Biochemist: Which surface does this minibinder cover on its target, the Replication-relaxation protein from Bacillaceae?

The target sequence is: MLKQRDRNIIQALQLFRCLSRDQISSLFFSKLKNPITSTNYVLKRLRREGYIMANENHVPYIYFSNPPAIKFNSQKVNHYLAIADFYISVNRYSKPSVFHVEPRYGANFMQPDIFMIWNGTPIFVEIQNSIYSASLMNEKFNRYLHYYQSNEWKNEGWNLTKEPCFPLIWIVSKKTNYPLSFADLTIIQTSDVESFISNDLFV

The starting binder is: SKQFKKPFEFLKSLKEMLKGDDTDFLLKDLKKNIPVLMAGDRARKYAFEVVSYAEKRFGADSDVAKEILKLMRDAVKEVRKR

Co-folded model of the target and the binder:
Amino acid sequence: MLKQRDRNIIQALQLFRCLSRDQISSLFFSKLKNPITSTNYVLKRLRREGYIMANENHVPYIYFSNPPAIKFNSQKVNHYLAIADFYISVNRYSKPSVFHVEPRYGANFMQPDIFMIWNGTPIFVEIQNSIYSASLMNEKFNRYLHYYQSNEWKNEGWNLTKEPCFPLIWIVSKKTNYPLSFADLTIIQTSDVESFISNDLFV
Amino acid sequence: SKQFKKPFEFLKSLKEMLKGDDTDFLLKDLKKNIPVLMAGDRARKYAFEVVSYAEKRFGADSDVAKEILKLMRDAVKEVRKR
């Protein structure tokens, strides 16, 4: 019989596609005296009982739901781990009320890594670990502009007022000075979550 | 200075005012329109946008951007109490 924390772990593995042992420990066990030991014990039981799977070729292990949402050797594993790291960082300050991993908006529109509502604010997030050329970044953001111009975003549930609101677009990247001149888009470039919140406006 | 009915209308006006150099009118109009920006559930979004626009225009270390940041911080503190 699954405990509530067990169910929450399984749900997180489905949402994030995969999580490291340390990410699971941070999300669900951080308040315990021995969080890693407790995490390992629970994850060993959940594996033995067939609820989750692990890739043991990583240290620490990377865990997956059963059946897994992605292959153990998927090229996207590190990308999903970075998305989960972002969630953990954001959640340290306040929990997003909505957090969608790689939501779909249409074939000719952007493919954000994250859509979230954080302290009432809708935000598209790009976890940009690779440094792109200015040309490639502008191509990516032309797809955001195309979505904006389509007006399809006005039909999204997070538009609960009579005045339309297009989400902020947040690029998390080592390079914070991409030359992105899009007058209709609010694009914010930071190296981390701490830089985004350092002005005390959000929390 | 005008008090706007909708946040979008004020933010559009603010972006035009930011092209100029009349920071006294900018601050006066911002103070008058804080209530419209703070009324709904998107107050933090608008506060962040206003500060980002000001910092981009004047620099984060400018006296005017610092004053705008203080105004938005104070406004958001009141929103947190709701």

Structural biologist: It covers a largely hydrophobic patch of strands and loops toward the target's C-terminus, mainly with its third and fourth helices. All the structures and binding effects here are computed predictions, not measurements. The target residues we discuss are numbered above 100, and lower numbers belong to the 82-residue binder.

Biochemist: With the starting design as the baseline, what does the loop swap R42Y do?

Structural biologist: It gives a far better predicted binder and becomes the baseline. R42 hydrogen-bonds to T161 and the backbones of W158 and E163, and rests against C165. Tyrosine keeps the W158 bond and the C165 contact while adding P122. Its ring probably suits the nonpolar proline and cysteine better than a charged group does.

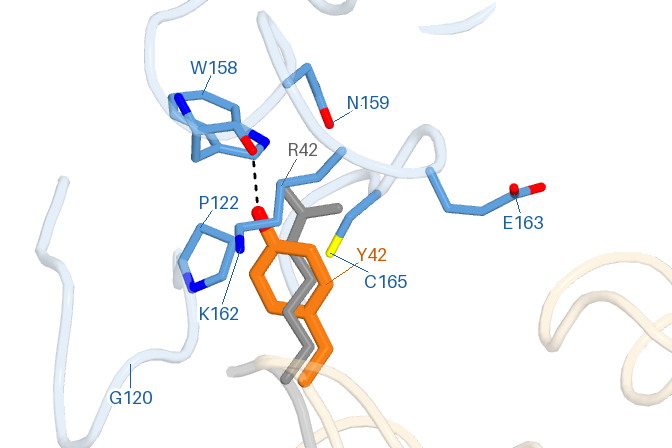
R42Y, with the old side chain gray, the new one orange, and target residues including P122, W158 and C165 blue. Only one of the repeated predictions is pictured each time, with dashes for its possible hydrogen bonds; only those that persist from model to model count as bonds in the text.

Biochemist: What about F48Y+R80I, in helices 3 and 4?

Structural biologist: The pair is predicted to be very damaging, with no reliable binding arrangement. In the baseline, F48 nestles among I188, F196, N199, L201 and F202, while R80 hydrogen-bonds to the backbones of L201 and V203. An isoleucine side chain cannot make those bonds, but this candidate does not separate the two swaps.

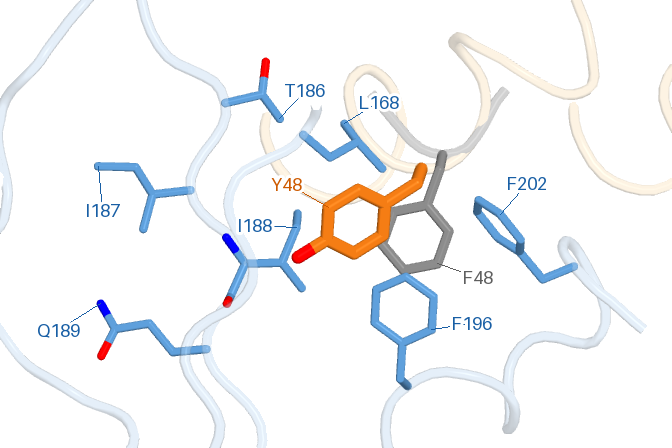
F48Y laid onto the earlier pose, near target I188, F196 and F202.

Biochemist: And K15Y, in helix 1?

Structural biologist: That candidate is a far poorer predicted binder. K15 donates a hydrogen bond to the backbone of A183, which a rigid ring may be unable to reach. The variant cannot be placed with confidence, so this remains an inference.

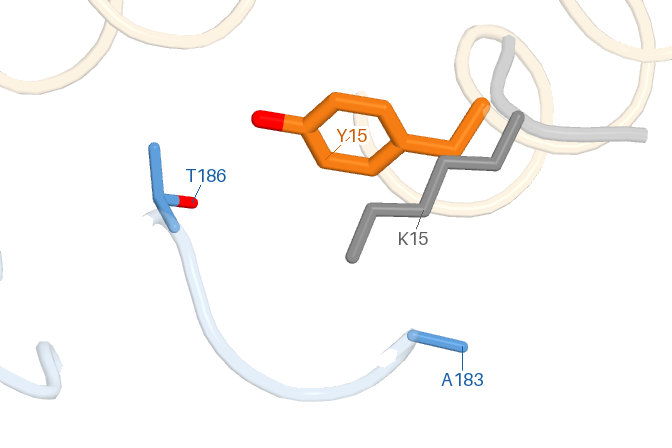
K15Y laid onto the earlier pose, beside target A183 and T186.

Biochemist: How does E49M fare, in helix 3?

Structural biologist: The modelled interface deteriorates sharply, leaving no dependable pose. E49 lies against the strand residues L168 and T186 and hydrogen-bonds to the latter. Methionine offers similar length without the carboxylate, which suggests that packing alone is insufficient here.

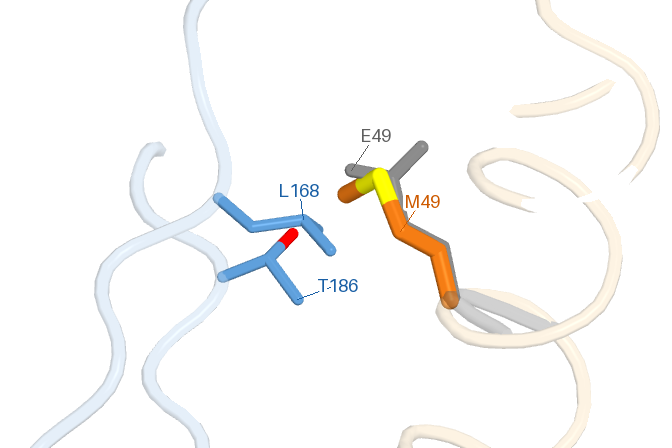
E49M laid onto the earlier pose, beside target L168 and T186.

Biochemist: What happens with K45D+A47G, in the same helix?

Structural biologist: It is predicted to be severely damaging, and the binder's placement becomes uncertain. K45 stretches along T121, C165, P167 and L168 and bonds to the F166 backbone, while A47 only grazes L201. Aspartate is shorter and oppositely charged, and glycine tends to loosen helices, so either could contribute.

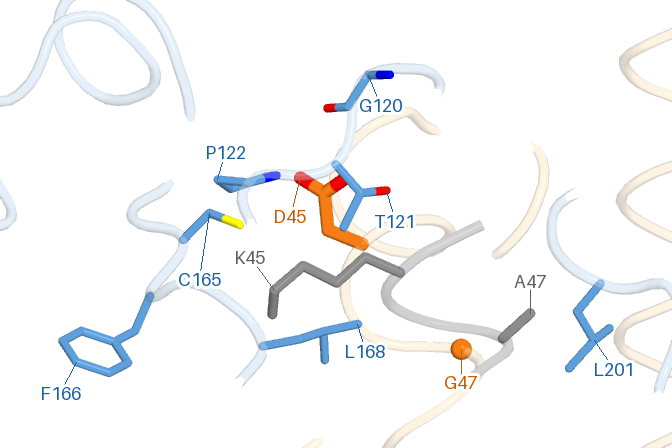
K45D+A47G laid onto the earlier pose, near target T121, C165, L168 and L201.

Biochemist: And F48Y+S52Y, a helical turn apart?

Structural biologist: The modelled interface improves, and this becomes the baseline. Y48 keeps phenylalanine's contacts except L201 and adds a hydrogen bond to the F196 backbone. Where S52 scarcely reaches I188, Y52 lies against it and bonds to the Q189 backbone. Tyrosine seems suited to a hydrophobic surface edged by exposed backbone, though neither swap earns the credit alone. Since Y48 is accommodated here, R80I looks the likelier culprit in the earlier pair.

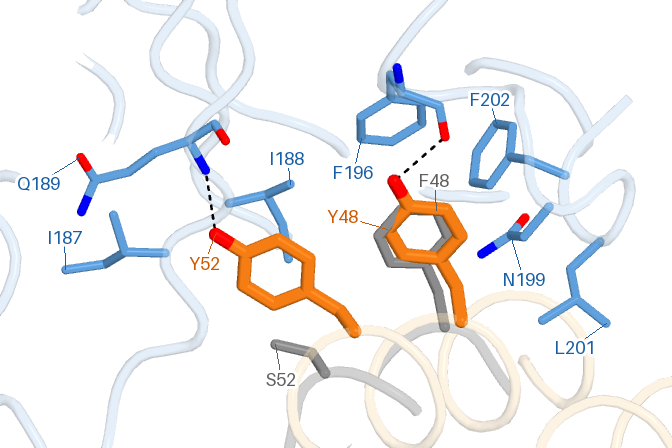
F48Y+S52Y with target I188, Q189, F196 and F202.

Biochemist: What does reversing a charge with E49K do?

Structural biologist: It makes a much poorer predicted binder. Lysine still touches and hydrogen-bonds to T186, but loses L168. Binder K45 also loses L168, and Y46 loses its bond to E163. A positive charge one turn from K45 may disturb both side chains. Taken with the methionine result, this suggests a preference for glutamate's acidic tip.

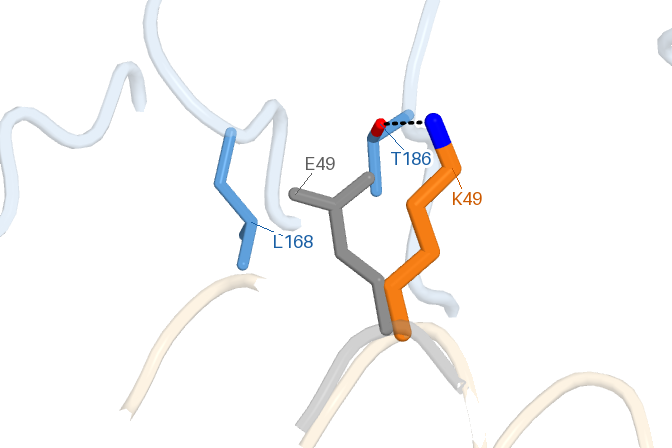
E49K beside target L168 and T186.

Biochemist: Back in helix 1, how about F8Y?

Structural biologist: It is predicted to be tolerated, with no real change, so the baseline keeps F8. Phenylalanine rests against D184, whereas tyrosine only brushes E163. That D184 contact apparently contributes little on its own.

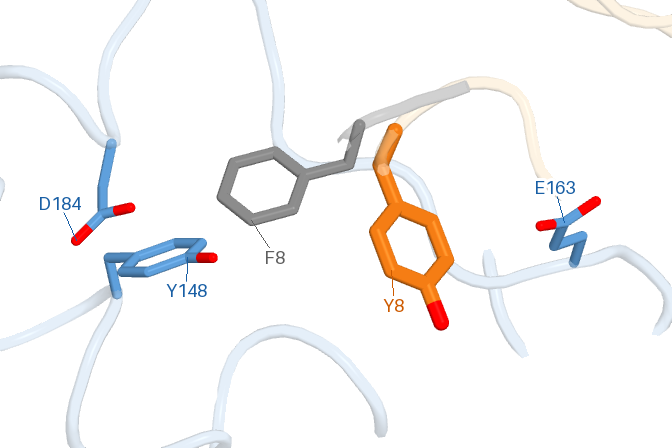
F8Y with target Y148, E163 and D184.

Biochemist: And Y53N, in helix 3?

Structural biologist: Predicted binding is about the same, and the baseline stands. Y53 leans on T186, while asparagine makes no lasting target contact. Neighbouring Y52 picks up I187, which may compensate.

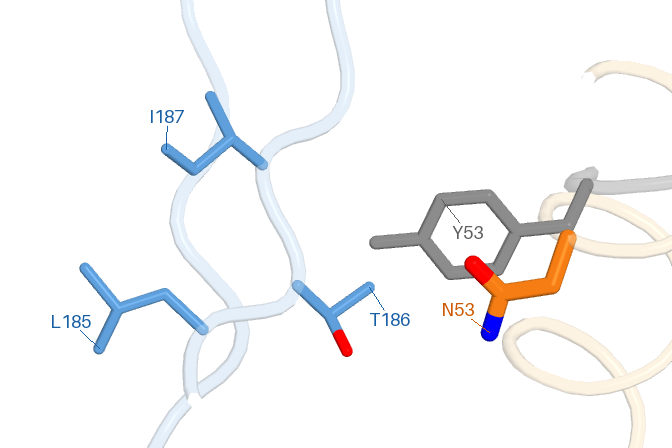
Y53N beside target L185, T186 and I187.

Biochemist: What comes of K45E+Y53L?

Structural biologist: The modelled interface deteriorates badly, and no trustworthy pose emerges. In the baseline, K45 contacts T121, C165 and L168 and bonds to the F166 backbone, while Y53 meets T186. Because position 53 tolerates asparagine, I suspect the charge reversal at 45, although leucine's effect is not isolated.

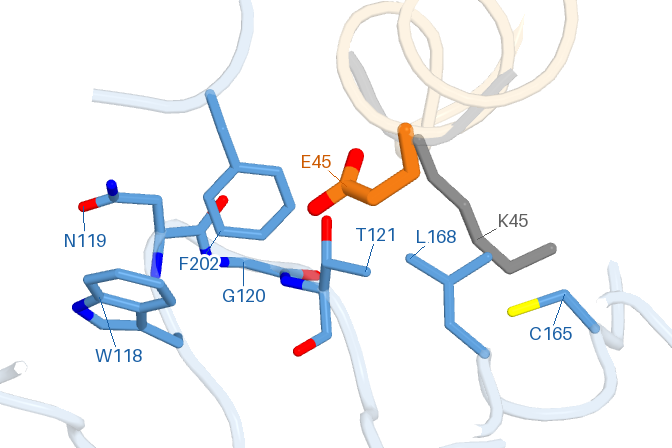
K45E laid onto the earlier pose, near target T121, C165 and L168.

Biochemist: What about R44K, early in helix 3?

Structural biologist: This candidate is a better predicted binder and takes over as the baseline. R44 sits against N119 and F202 and bonds to the F202 backbone, whereas lysine only skims those residues and L201. The hydrogen bonds from K45 to F166 and from Y46 to E163 also disappear. The contacts do not explain the gain.

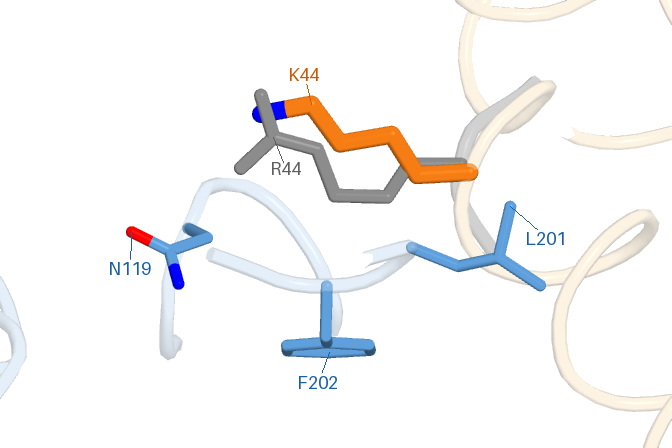
R44K with target N119, L201 and F202.

Biochemist: How does Y42R+K45Y compare?

Structural biologist: It is predicted to be highly damaging, and the binder docks differently. Residue 42 leaves P122, K162 and C165 for I188 and F196, bonding to the F196 backbone. Y45 keeps lysine's partners and adds P167, T186 and a bond to the F166 backbone. Added local contacts can thus accompany a less favorable overall arrangement.

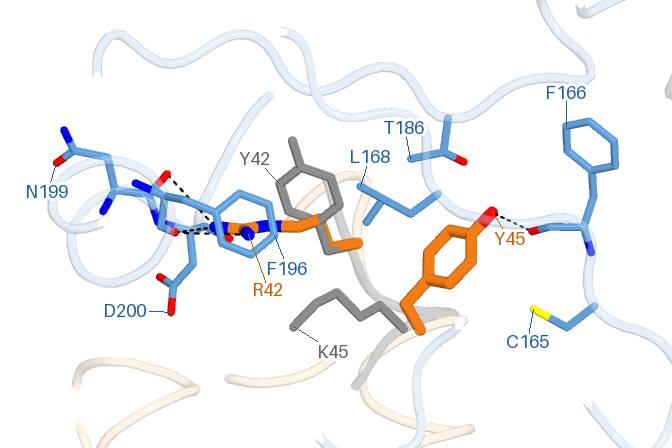
Y42R+K45Y, with the old binder laid onto the new pose, near target C165, F166, L168 and F196.

Biochemist: And K44R+K45Y?

Structural biologist: That is a far poorer predicted binder too. R44 regains N119 and F202, and Y45 retains lysine's partners while hydrogen-bonding with T121 and F166. However, the binder shifts, and helix 1 loses the F8 contact with D184, the K12 salt bridge to D184 and the K15 bond to A183. Fitting a ring at 45 may pull that helix away, though the swaps act together here.

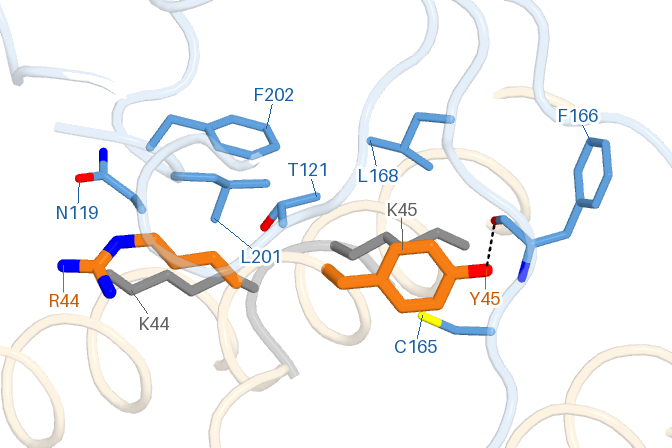
K44R+K45Y with target N119, T121, C165, F166 and F202.

Biochemist: What does Y42R+K44R do?

Structural biologist: The modelled interface deteriorates. R42 exchanges the P122 and K162 contacts for hydrogen bonds to W158, N159 and E163, and R44 bonds to F202 again. Elsewhere, K6 gains E163, Y48 gains L201 and K45 recovers its F166 bond, but F8 and K12 lose D184, and K15 loses L185. The result agrees with the single swaps favoring Y42 and K44.

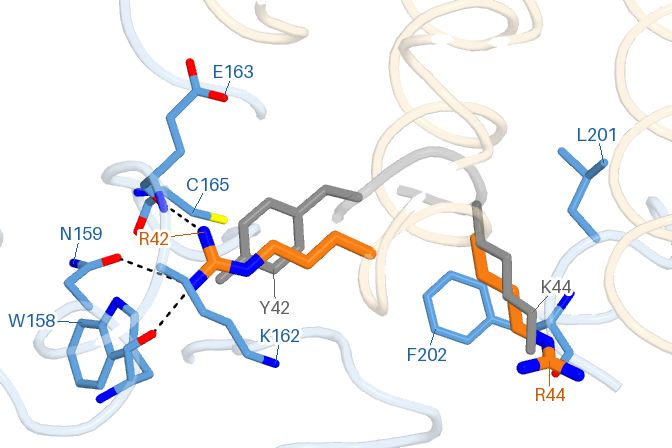
Y42R+K44R with target W158, N159, E163, C165 and F202.

Biochemist: How about Y42V?

Structural biologist: It is predicted to be damaging. Tyrosine lies against P122, K162 and C165, while valine makes only glancing contact with G120, P122 and C165. Nonpolar character alone seems insufficient, and the position probably needs the ring's reach and breadth.

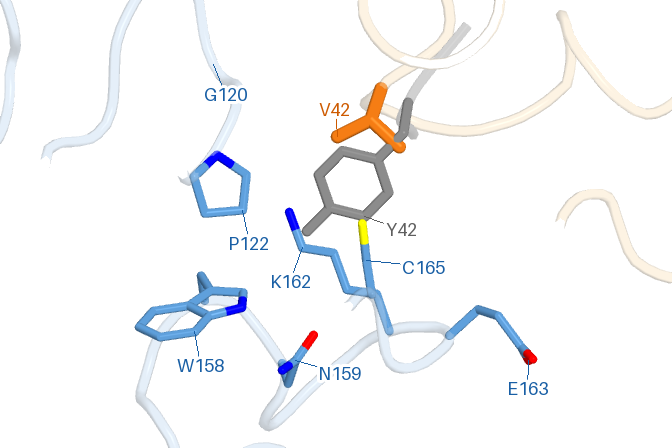
Y42V with target G120, P122, K162 and C165.

Biochemist: And V51W, in helix 3?

Structural biologist: The result is a poorer predicted binder. Tryptophan keeps valine's contact with L201 and adds N199, and K45 regains its F166 bond. However, A47 loses L201 and F8 loses D184, so the extra bulk may unsettle the surrounding fit.

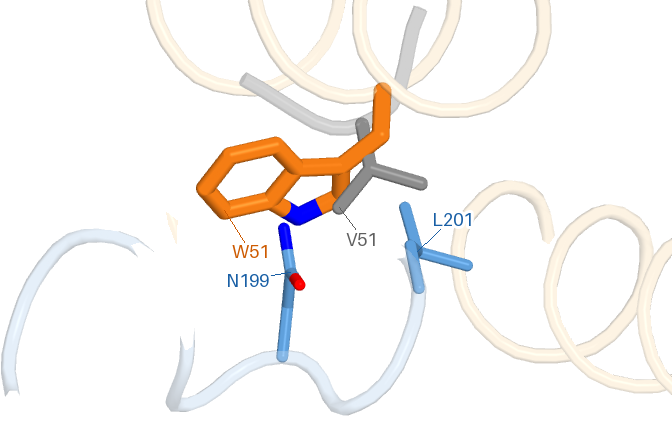
V51W beside target N199 and L201.

Biochemist: What does K45Y do alone?

Structural biologist: The modelled interface deteriorates greatly. Lysine lies along T121, C165 and L168, whereas the tyrosine variant finds no convincing placement. This swap is therefore harmful by itself in the predictions. With the aspartate and glutamate candidates, it suggests that the site prefers a slender, flexible, positive side chain.

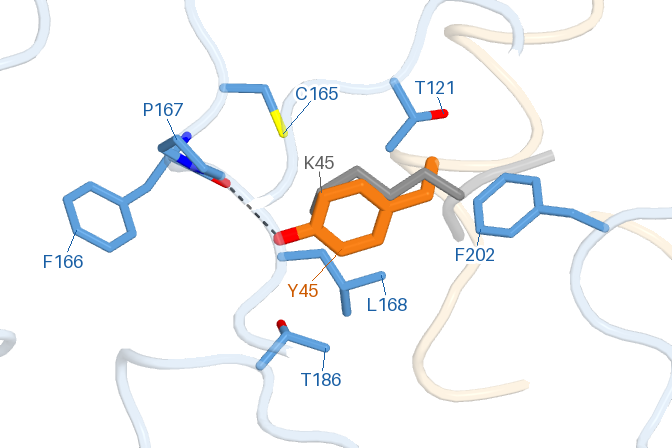
K45Y laid onto the earlier pose, near target T121, C165 and L168.

Biochemist: Which design comes out best overall?

Structural biologist: The one carrying R42Y+R44K+F48Y+S52Y, a far better predicted binder than the start, with a confidently modelled interface.

Its sequence is: SKQFKKPFEFLKSLKEMLKGDDTDFLLKDLKKNIPVLMAGDYAKKYAYEVVYYAEKRFGADSDVAKEILKLMRDAVKEVRKR

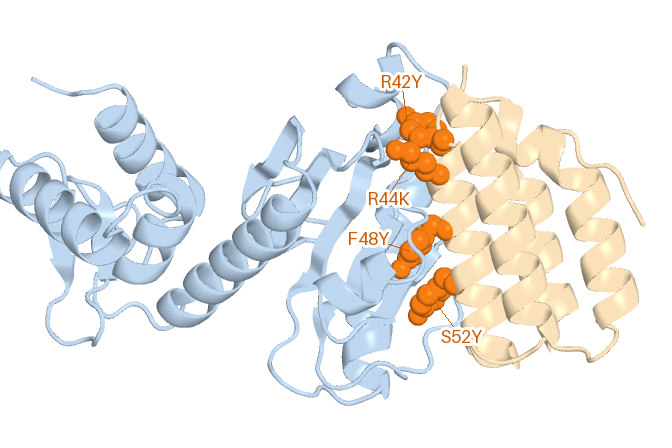
The final complex, with the target pale blue, the binder pale orange and the side chains that differ from the start as orange spheres.

Biochemist: So what does this target want from a binder?

Structural biologist: The predictions favor an interface carried by helix 3 and the loop before it. They prefer an aromatic ring at 42 against P122 and C165, lysine at 45 along T121, C165 and L168, and glutamate at 49 bonding to T186. Tyrosines at 48 and 52, as a pair, cover I188 and F196 and bond to nearby backbone. Compact valine suits 51, and lysine outranks arginine at 44 for unclear reasons.

At the edges, K15 bonds to the A183 and L185 backbones and appears worth keeping. K12 and R73 form salt bridges with D184 and D200, and L69 and M72 flank L201, although no swap probes those four. Positions 8 and 53 look more forgiving.

The predictions argue against arginine or valine at 42, tyrosine at 15 or 45, methionine or lysine at 49, and tryptophan at 51. On the weaker evidence of paired swaps, they also discourage acidic residues at 45 and isoleucine at 80.